An aspartate in a loop between helices marks this site on the Paenibacillus UPF0122 protein PSTEL_16630, and the heavy-chain loops of the starting binder, an antibody Fv, gather around it.

Target: MSQGNRLEKTNRINLLFAFYEPLLTDKQQTFLKYYFHDDFSLGEIAAEFEISRQAVYEHIKRAEQVLENYETKLGLLSKHETRTMYFGELRRIRNEAALPESYGQRLNEIVDSLENLE

Starting design: VH: QVQLQESGPGLVKPSQTLSLTCSFSGFSLTRKLRGAGWIRQPSGKGLEWLAHIYWDDDKHYNPSLKSRLTISKDTSKNQVSLKITSVTAADTAVYFCARLNEKLEIFASWGQGTLVTVSS VL: DIQMTQSTSSLSASVGDRVTITCRASQSVGIYLNWYQQKPGKAVKLLIYWTFIKQSGVPSRFSGSGSGTDYTLTISSLQQEDFATYFCQQYYSLPWTFGQGTKLEIK

Predicted complex (target, then binder):
């Protein structure tokens, strides 16, 4: 195992970016994509955009705050996690209930369809 | 755009050491490799993670092969290497290198693979 | 070690079909689940990471879902270029492990 949670703090920001990316400005999207998706360091981004490393850091932190603000208002990540938990429970109940196979198949189709609405 | 090229011996005799090198190119002058890994696939079979390394020299090995594996990097050449000692026919496979995104811990891009055959 | 099981080794489908490929983990792997596409003679392509996030350049018809131990890759309208072998992979804990693969074939 690597250091395990070496990026644990950033996992939340990356998930929020996945939900809210269309609501960010082009600059915010660009800096977060370079940093997280393309795995650039702050210094590498600074060189690419000809600004200071501190300015890059501030752009990223501002974008992170914008993501948290959207989550406070909209809760898309929190709702996704809650729905995912309940879908897991439904599948567990289906497996344990020994339903007639046609009923079990139909239940799986419904749960799969609900999960894929996103 | 980043390109990956595996280089290996093609044919290795049993009990010898298999050495593989992965070269990463297409980086700008300011761009550095942040992580890389090796995955293999025996003919007609699934994928097996072997090892990966991060820029800070943090290294991880598949415990099923751990004493036989050595992963290393050469940052000045943008290269990552893998050695497997005491090879047998079971080590015959296509060997892939892949760029590891340090922040997401995913194999974001892969080489096309190089076949290594272990045969007398 | 966490074992990843793709119970279906081969699946036949027609262009335009909705296809679902499943993957089961021997214990919970949370969001740390990837899907890969492999075609003969080509580099493996990452499709989905973190269970449901599409990699850049992946068509919108691909989606991932699931949690805990049960995961799915869905292709909403199958295209000719989608006939390939698909692997799931967990990276919740070392050793990182792959499913055995599901080969998607023309019906």
């Amino acid at each position: 195992m690597s250091q395990g949670n070496r990026l644990e703090k950033t996992n939340r920001i990356n998930l929020l970016f996945a939900f809210y990316e269309p609501l960010l400005t082009d600059k915010q999207q660009t800096f977060l994509k370079y940093y997280f998706h393309d795995d650039f360091s702050l210094g590498e981004i600074a060189a690419e955009f000809e600004i200071s490393r501190q300015a890059v850091y501030e752009h990223i932190k501002r974008a992170e705050q914008v993501l948290e603000n959207y989550e406070t208002k909209l809760g898309l990540l929190s709702k996704h996690e809650t729905r995912t938990m309940y879908f897991g429970e439904l599948r567990r109940i289906r497996n344990e209930a020994a339903l007639p196979e046609s009923y079990g198949q139909r239940l799986n189709e419904i749960v799969d369809s609900l999960e894929n609405l996103e | 755009q980043v390109q990956l090229q595996e280089s290996g011996p093609g044919l290795v005799k049993p009990s010898q050491t298999l050495s593989l090198t992965c070269s990463f190119s297409g980086f700008s002058l300011t761009r550095k490799l942040r992580g890389a890994g090796w995955i293999r696939q025996p003919s007609g079979k699934g994928l097996e993670w072997l090892a990966h390394i991060y820029w800070d020299d943090d290294k991880h090995y598949n415990p099923s092969l751990k004493s036989r594996l050595t992963i290393s990097k050469d940052t000045s050449k943008n290269q990552v290497s893998l050695k497997i000692t005491s090879v047998t026919a079971a080590d015959t496979a296509v060997y892939f290198c892949a760029r590891l995104n340090e922040k997401l811990e995913i194999f974001a891009s892969w080489g096309q693979g190089t076949l290594v055959t272990v045969s007398s | 070690d966490i074992q990843m099981t793709q119970s279906t080794s081969s699946l036949s489908a027609s262009v335009g079909d909705r296809v679902t490929i499943t993957c089961r983990a021997s214990q919970s792997v949370g969001i740390y689940l990837n899907w890969y596409q492999q075609k003969p003679g080509k580099a493996v392509k990452l499709l989905i990471y973190w269970t449901f996030i599409k990699q850049s350049g992946v068509p919108s018809r691909f989606s991932g879902s699931g949690s805990g131990t049960d995961y799915t890759l869905t292709i909403s309208s199958l295209q000719q270029e989608d006939f390939a072998t698909y692997f799931c992979q967990q990276y919740y804990s070392l050793p990182w492990t792959f499913g055995q693969g599901t080969k998607l074939e023309i019906k």

Binder residues carry H: (heavy) or L: (light) and are numbered sequentially along each chain; target residues have no prefix. The aspartate is D39. Beyond it, the light chain rests on a helical face formed by N11, N14, L15, A18 and F19. Every structure and outcome here is computed rather than measured. Each trial is compared with the reference, the best design so far.

## Trial 1: H:Y54

Under Y to V at position H:54, predicted binding is far worse. The CDR-H2 tyrosine lies against R6, and the variant cannot be placed reliably on the target. Valine probably lacks the reach and flat face that suit an arginine.

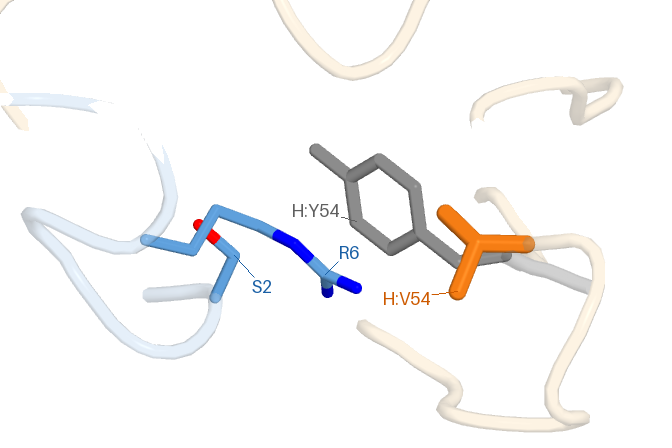
Y to V at position H:54 near S2 and R6, overlaid on the reference pose, with the old side chain gray, the new one orange and target residues blue. These views use one predicted model apiece and draw its polar contacts as dashes; only those that persist from model to model count as bonds in the text.

## Trial 2: L:F52

As a result of Y-like aromatic F changing to V at position L:52, modelled affinity falls sharply. The CDR-L2 phenylalanine nestles against F19 and H80, whereas valine yields no dependable binding mode. This patch appears to need more than a small hydrophobe.

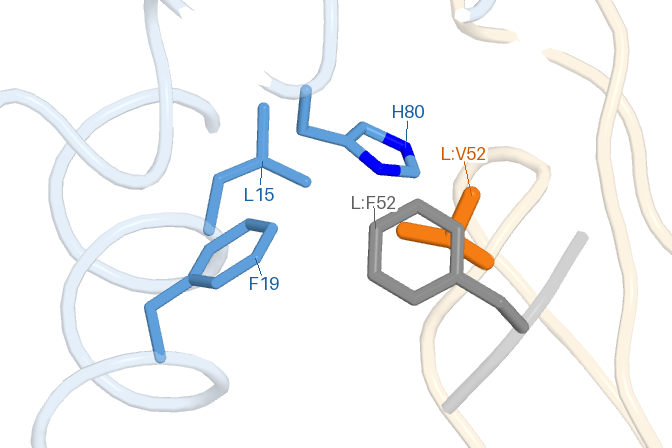
F to V at position L:52, with L15, F19 and H80.

## Trial 3: H:E105

The variant with E to N at position H:105 gains predicted affinity and becomes the reference. The CDR-H3 glutamate only grazes R6, while asparagine settles against L7. H:L104 gains packing with H37 and L:Y32 with N11, although H:R34 loses its packing with D39 and H:E102 its salt bridge to R6. A neutral residue may let the loop sit better.

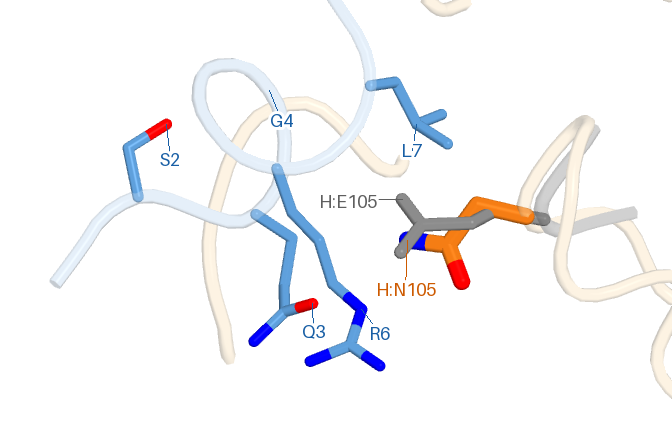
E to N at position H:105, with R6 and L7.

## Trial 4: H:R31

Applied to the reference, R to W at position H:31 is predicted to be binding-neutral and is not kept. The CDR-H1 arginine hydrogen-bonds to the D38 backbone, leans on F40 and forms a salt bridge with E44. Tryptophan retains only the F40 contact, and L:Y32 loses its N11 packing. The broad ring may compensate for the lost polar bonds.

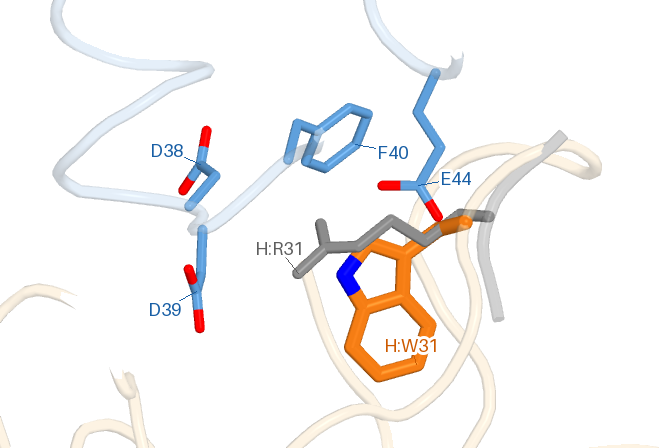
R to W at position H:31, with D38, F40 and E44.

## Trial 5: H:K103

Under K to R at position H:103, computed binding is worse. Both residues reach from CDR-H3 to pair with D39, lie along Y35 and F36, and bond to the Y35 and F40 backbones. Arginine, however, loses the hydrogen bond from its own backbone to T10, perhaps because its bulkier tip shifts the loop.

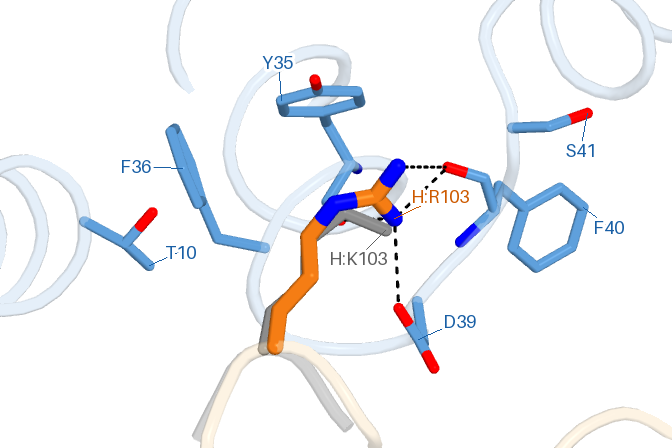
K to R at position H:103, with T10, Y35, F36 and D39.

## Trial 6: H:T30 and H:N105

With T to V at position H:30 and N to G at position H:105, expected affinity holds, and neither is kept. Threonine skims E44 and A47, whereas valine rests on E44. Glycine gives up L7, H:R34 regains packing with D39, and L:Y32 loses it with N11. The substitutions may offset each other, or shedding the glutamate in trial 3 may matter more than touching L7.

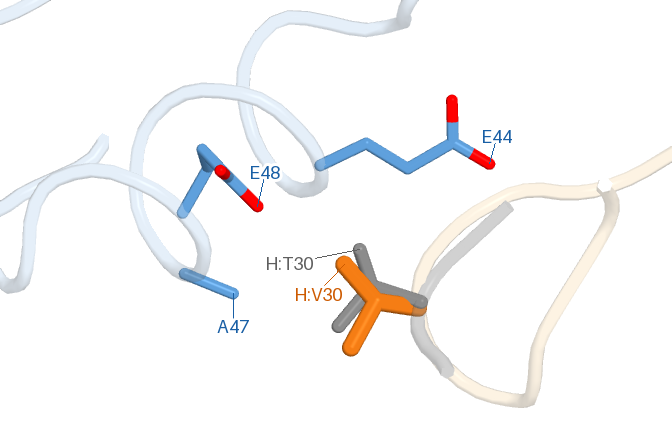
T to V at position H:30, with E44, A47 and E48.

## Trial 7: L:Y91

The variant with Y to I at position L:91 has higher predicted affinity and becomes the reference. The CDR-L3 tyrosine brushes Q3, G4 and L7, and isoleucine hardly reaches S2. These faint contacts do not explain the gain.

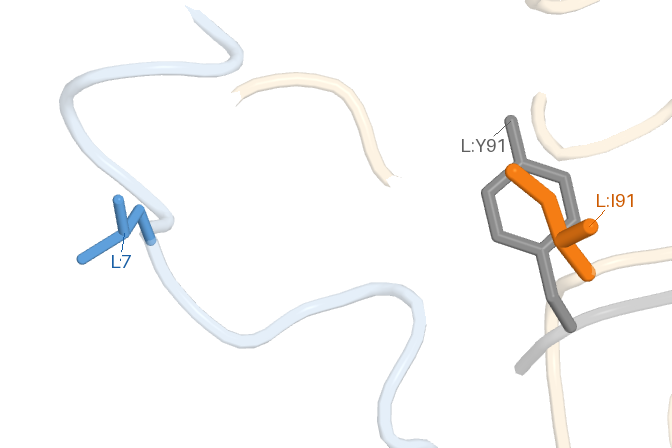
Y to I at position L:91, with L7.

## Trial 8: H:L104

Applied to the reference, L to F at position H:104 strongly disfavors modelled binding. The CDR-H3 leucine fits against N14 and H37, but no convincing complex emerges with phenylalanine. The space is probably too tight for a rigid ring.

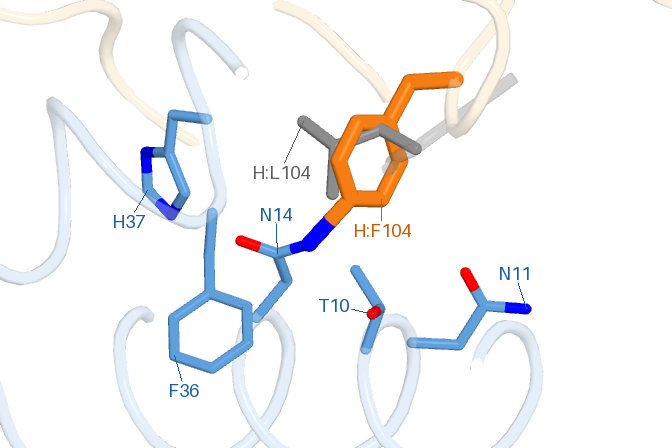
L to F at position H:104, with N14 and H37.

## Trial 9: H:Y54

Under Y to V at position H:54, now on the updated reference, predicted binding is again far worse. Tyrosine's packing with R6 gives way to no lasting contact, and H:T30 comes off A47. The repeat suggests that the ring's support matters in both backgrounds.

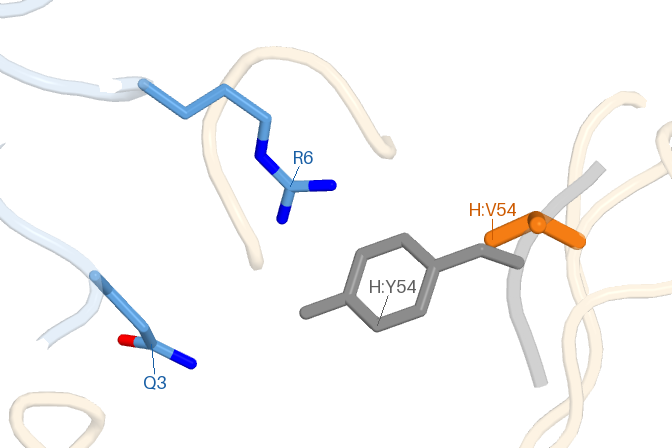
Y to V at position H:54, with Q3 and R6.

## Trial 10: L:I53

As a result of I to W at position L:53, computed affinity drops steeply. The CDR-L2 isoleucine covers A18. Tryptophan also reaches L15, but neighboring L:F52 loses L15 and F19, so the larger ring seems to displace more valuable packing.

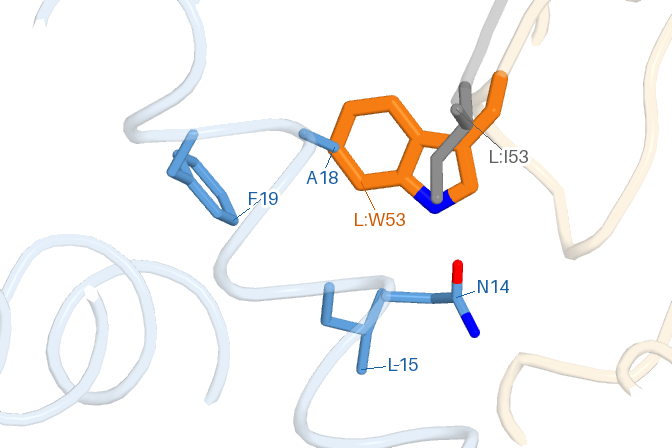
I to W at position L:53, with L15, A18 and F19.

## Trial 11: L:S93

The variant with S to H at position L:93 roughly matches the reference in predicted affinity and is set aside. In CDR-L3, histidine firms up serine's glancing contact with S2, and L:W96 meets Q3. Extra packing at the target's N-terminus apparently adds little.

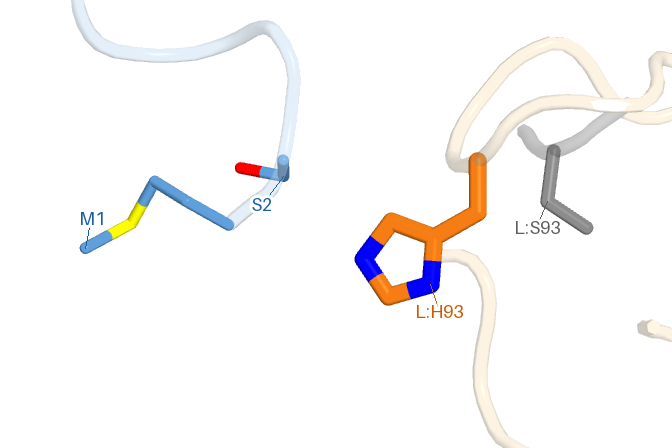
S to H at position L:93, with M1 and S2.

## Trial 12: H:E102

Applied to the reference, E to K at position H:102 is predicted to disfavor binding heavily. The CDR-H3 glutamate bonds to D39 through its own backbone. Although a positive charge looks attractive beside an aspartate, the lysine variant finds no reliable placement. The backbone contact does not explain this, but repulsion from R6 or H:K103 might.

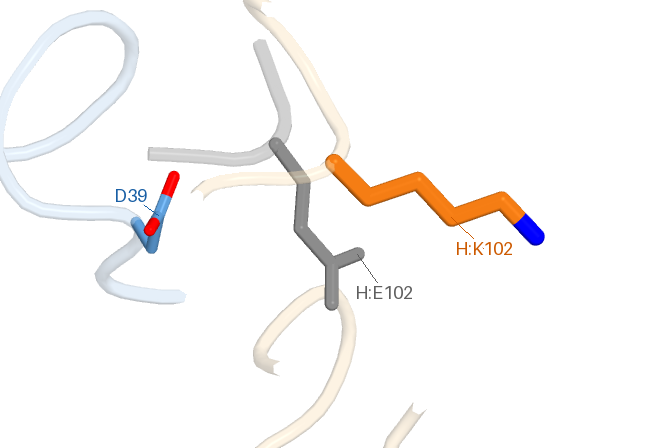
E to K at position H:102, with D39.

## Trial 13: H:R34

Under R to W at position H:34, modelled binding is far worse. The CDR-H1 arginine only grazes D39 and S41, yet tryptophan leaves the whole binding mode uncertain. A flexible, positive side chain plausibly suits this acidic loop better than a bulky ring.

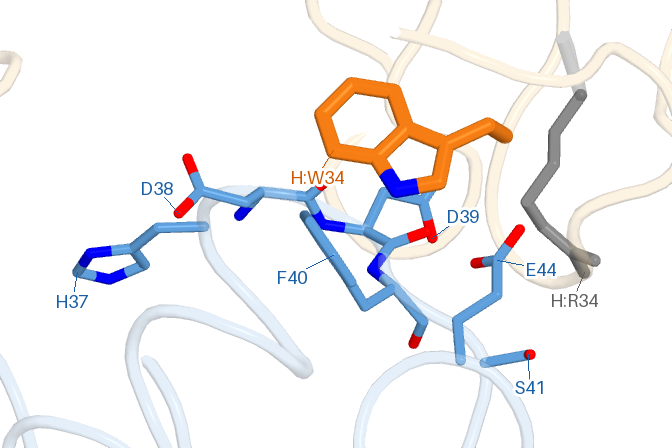
R to W at position H:34, overlaid on the reference pose, with D38, D39 and S41.

## Trial 14: H:T30

After T to R at position H:30, expected affinity holds and the reference stays. Either CDR-H1 residue rests on A47, and the new charge finds no partner. Elsewhere, H:R34 gains a salt bridge to D39 while the L:Y92 backbone loses its bond to S2, changes that may cancel.

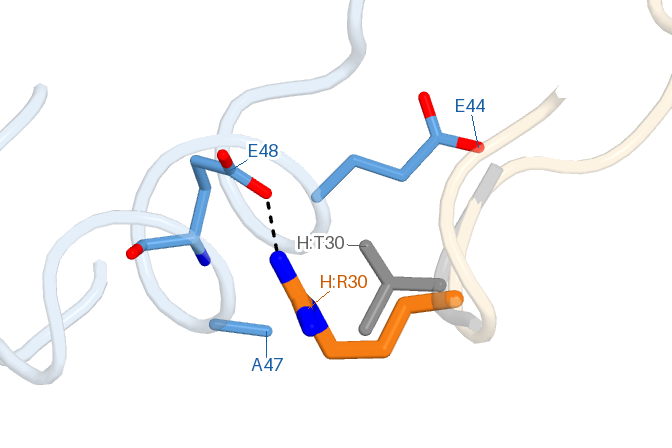
T to R at position H:30, with E44, A47 and E48.

## Trial 15: H:R31 and L:Y92

The variant with R to H at position H:31 and Y to N at position L:92 gains predicted affinity and becomes the reference. Histidine keeps arginine's contacts with the D38 backbone and F40, adding packing and a hydrogen bond with E44. Asparagine loses the tyrosine's backbone bond to S2 and makes no stable contact. H:T30 now bonds to E48 and H:R34 forms a salt bridge with D39, while H:L104 leaves H37. A closer fit of CDR-H1 could explain the gain, but neither substitution is tested alone.

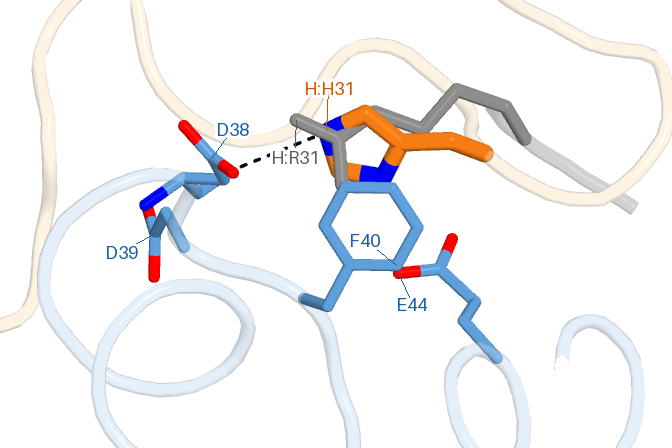
R to H at position H:31, with D38, F40 and E44.

## Trial 16: H:T30

Applied to the reference, T to V at position H:30 is computed to be binding-neutral and is not adopted. Threonine touches A47 and hydrogen-bonds to E48, while valine simply lies against E48. The hydroxyl therefore seems dispensable.

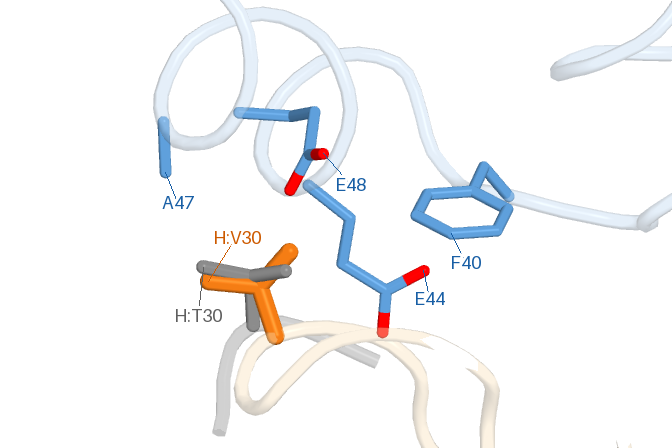
T to V at position H:30, with A47 and E48.

## Trial 17: H:K32

Under K to S at position H:32, predicted binding is essentially unaffected, and lysine stays. Both residues bond to E44 through the CDR-H1 backbone, which probably explains why the side chain matters little.

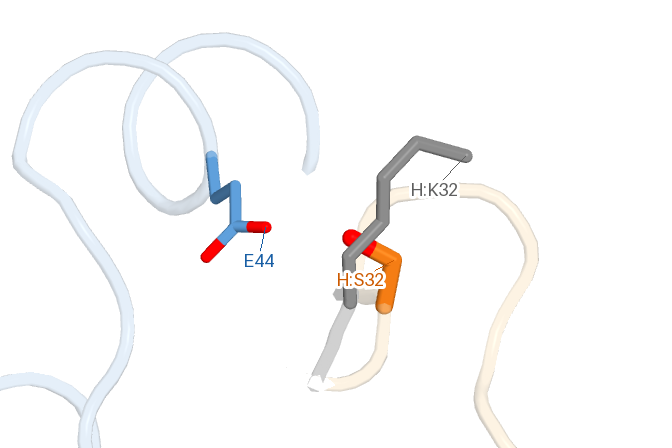
K to S at position H:32, with E44.

## The final design and the target's preferences

The best design comes from trial 15 and is predicted to bind far better than the start, with a confidently modelled interface. It carries R to H at position H:31, E to N at position H:105, Y to I at position L:91 and Y to N at position L:92.

Final design: VH: QVQLQESGPGLVKPSQTLSLTCSFSGFSLTHKLRGAGWIRQPSGKGLEWLAHIYWDDDKHYNPSLKSRLTISKDTSKNQVSLKITSVTAADTAVYFCARLNEKLNIFASWGQGTLVTVSS VL: DIQMTQSTSSLSASVGDRVTITCRASQSVGIYLNWYQQKPGKAVKLLIYWTFIKQSGVPSRFSGSGSGTDYTLTISSLQQEDFATYFCQQINSLPWTFGQGTKLEIK

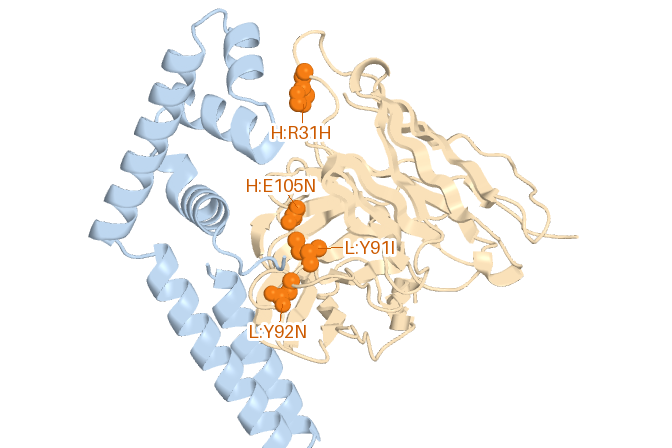
The final complex, with the target pale blue, the binder pale orange and side chains that differ from the start as orange spheres.

Around D39, the predictions favor lysine over arginine at H:103, arginine over tryptophan at H:34, and glutamate over lysine at H:102 despite its like charge. On the helical face they favor hydrophobes of fitting size: phenylalanine at L:52 against F19 and H80, isoleucine at L:53 over A18, and leucine at H:104 beside N14. Tyrosine is preferred to valine at H:54, although its R6 packing is not among the final design's main contacts.

The predictions also favor a neutral residue at H:105, isoleucine at L:91, and histidine at H:31 together with asparagine at L:92. H:30, H:32 and L:93 tolerate the substitutions tried without benefit. The changes to avoid most, by predicted cost, are shrinking the aromatics at H:54 and L:52, forcing rings into H:34, H:104 or L:53, and reversing the charge at H:102.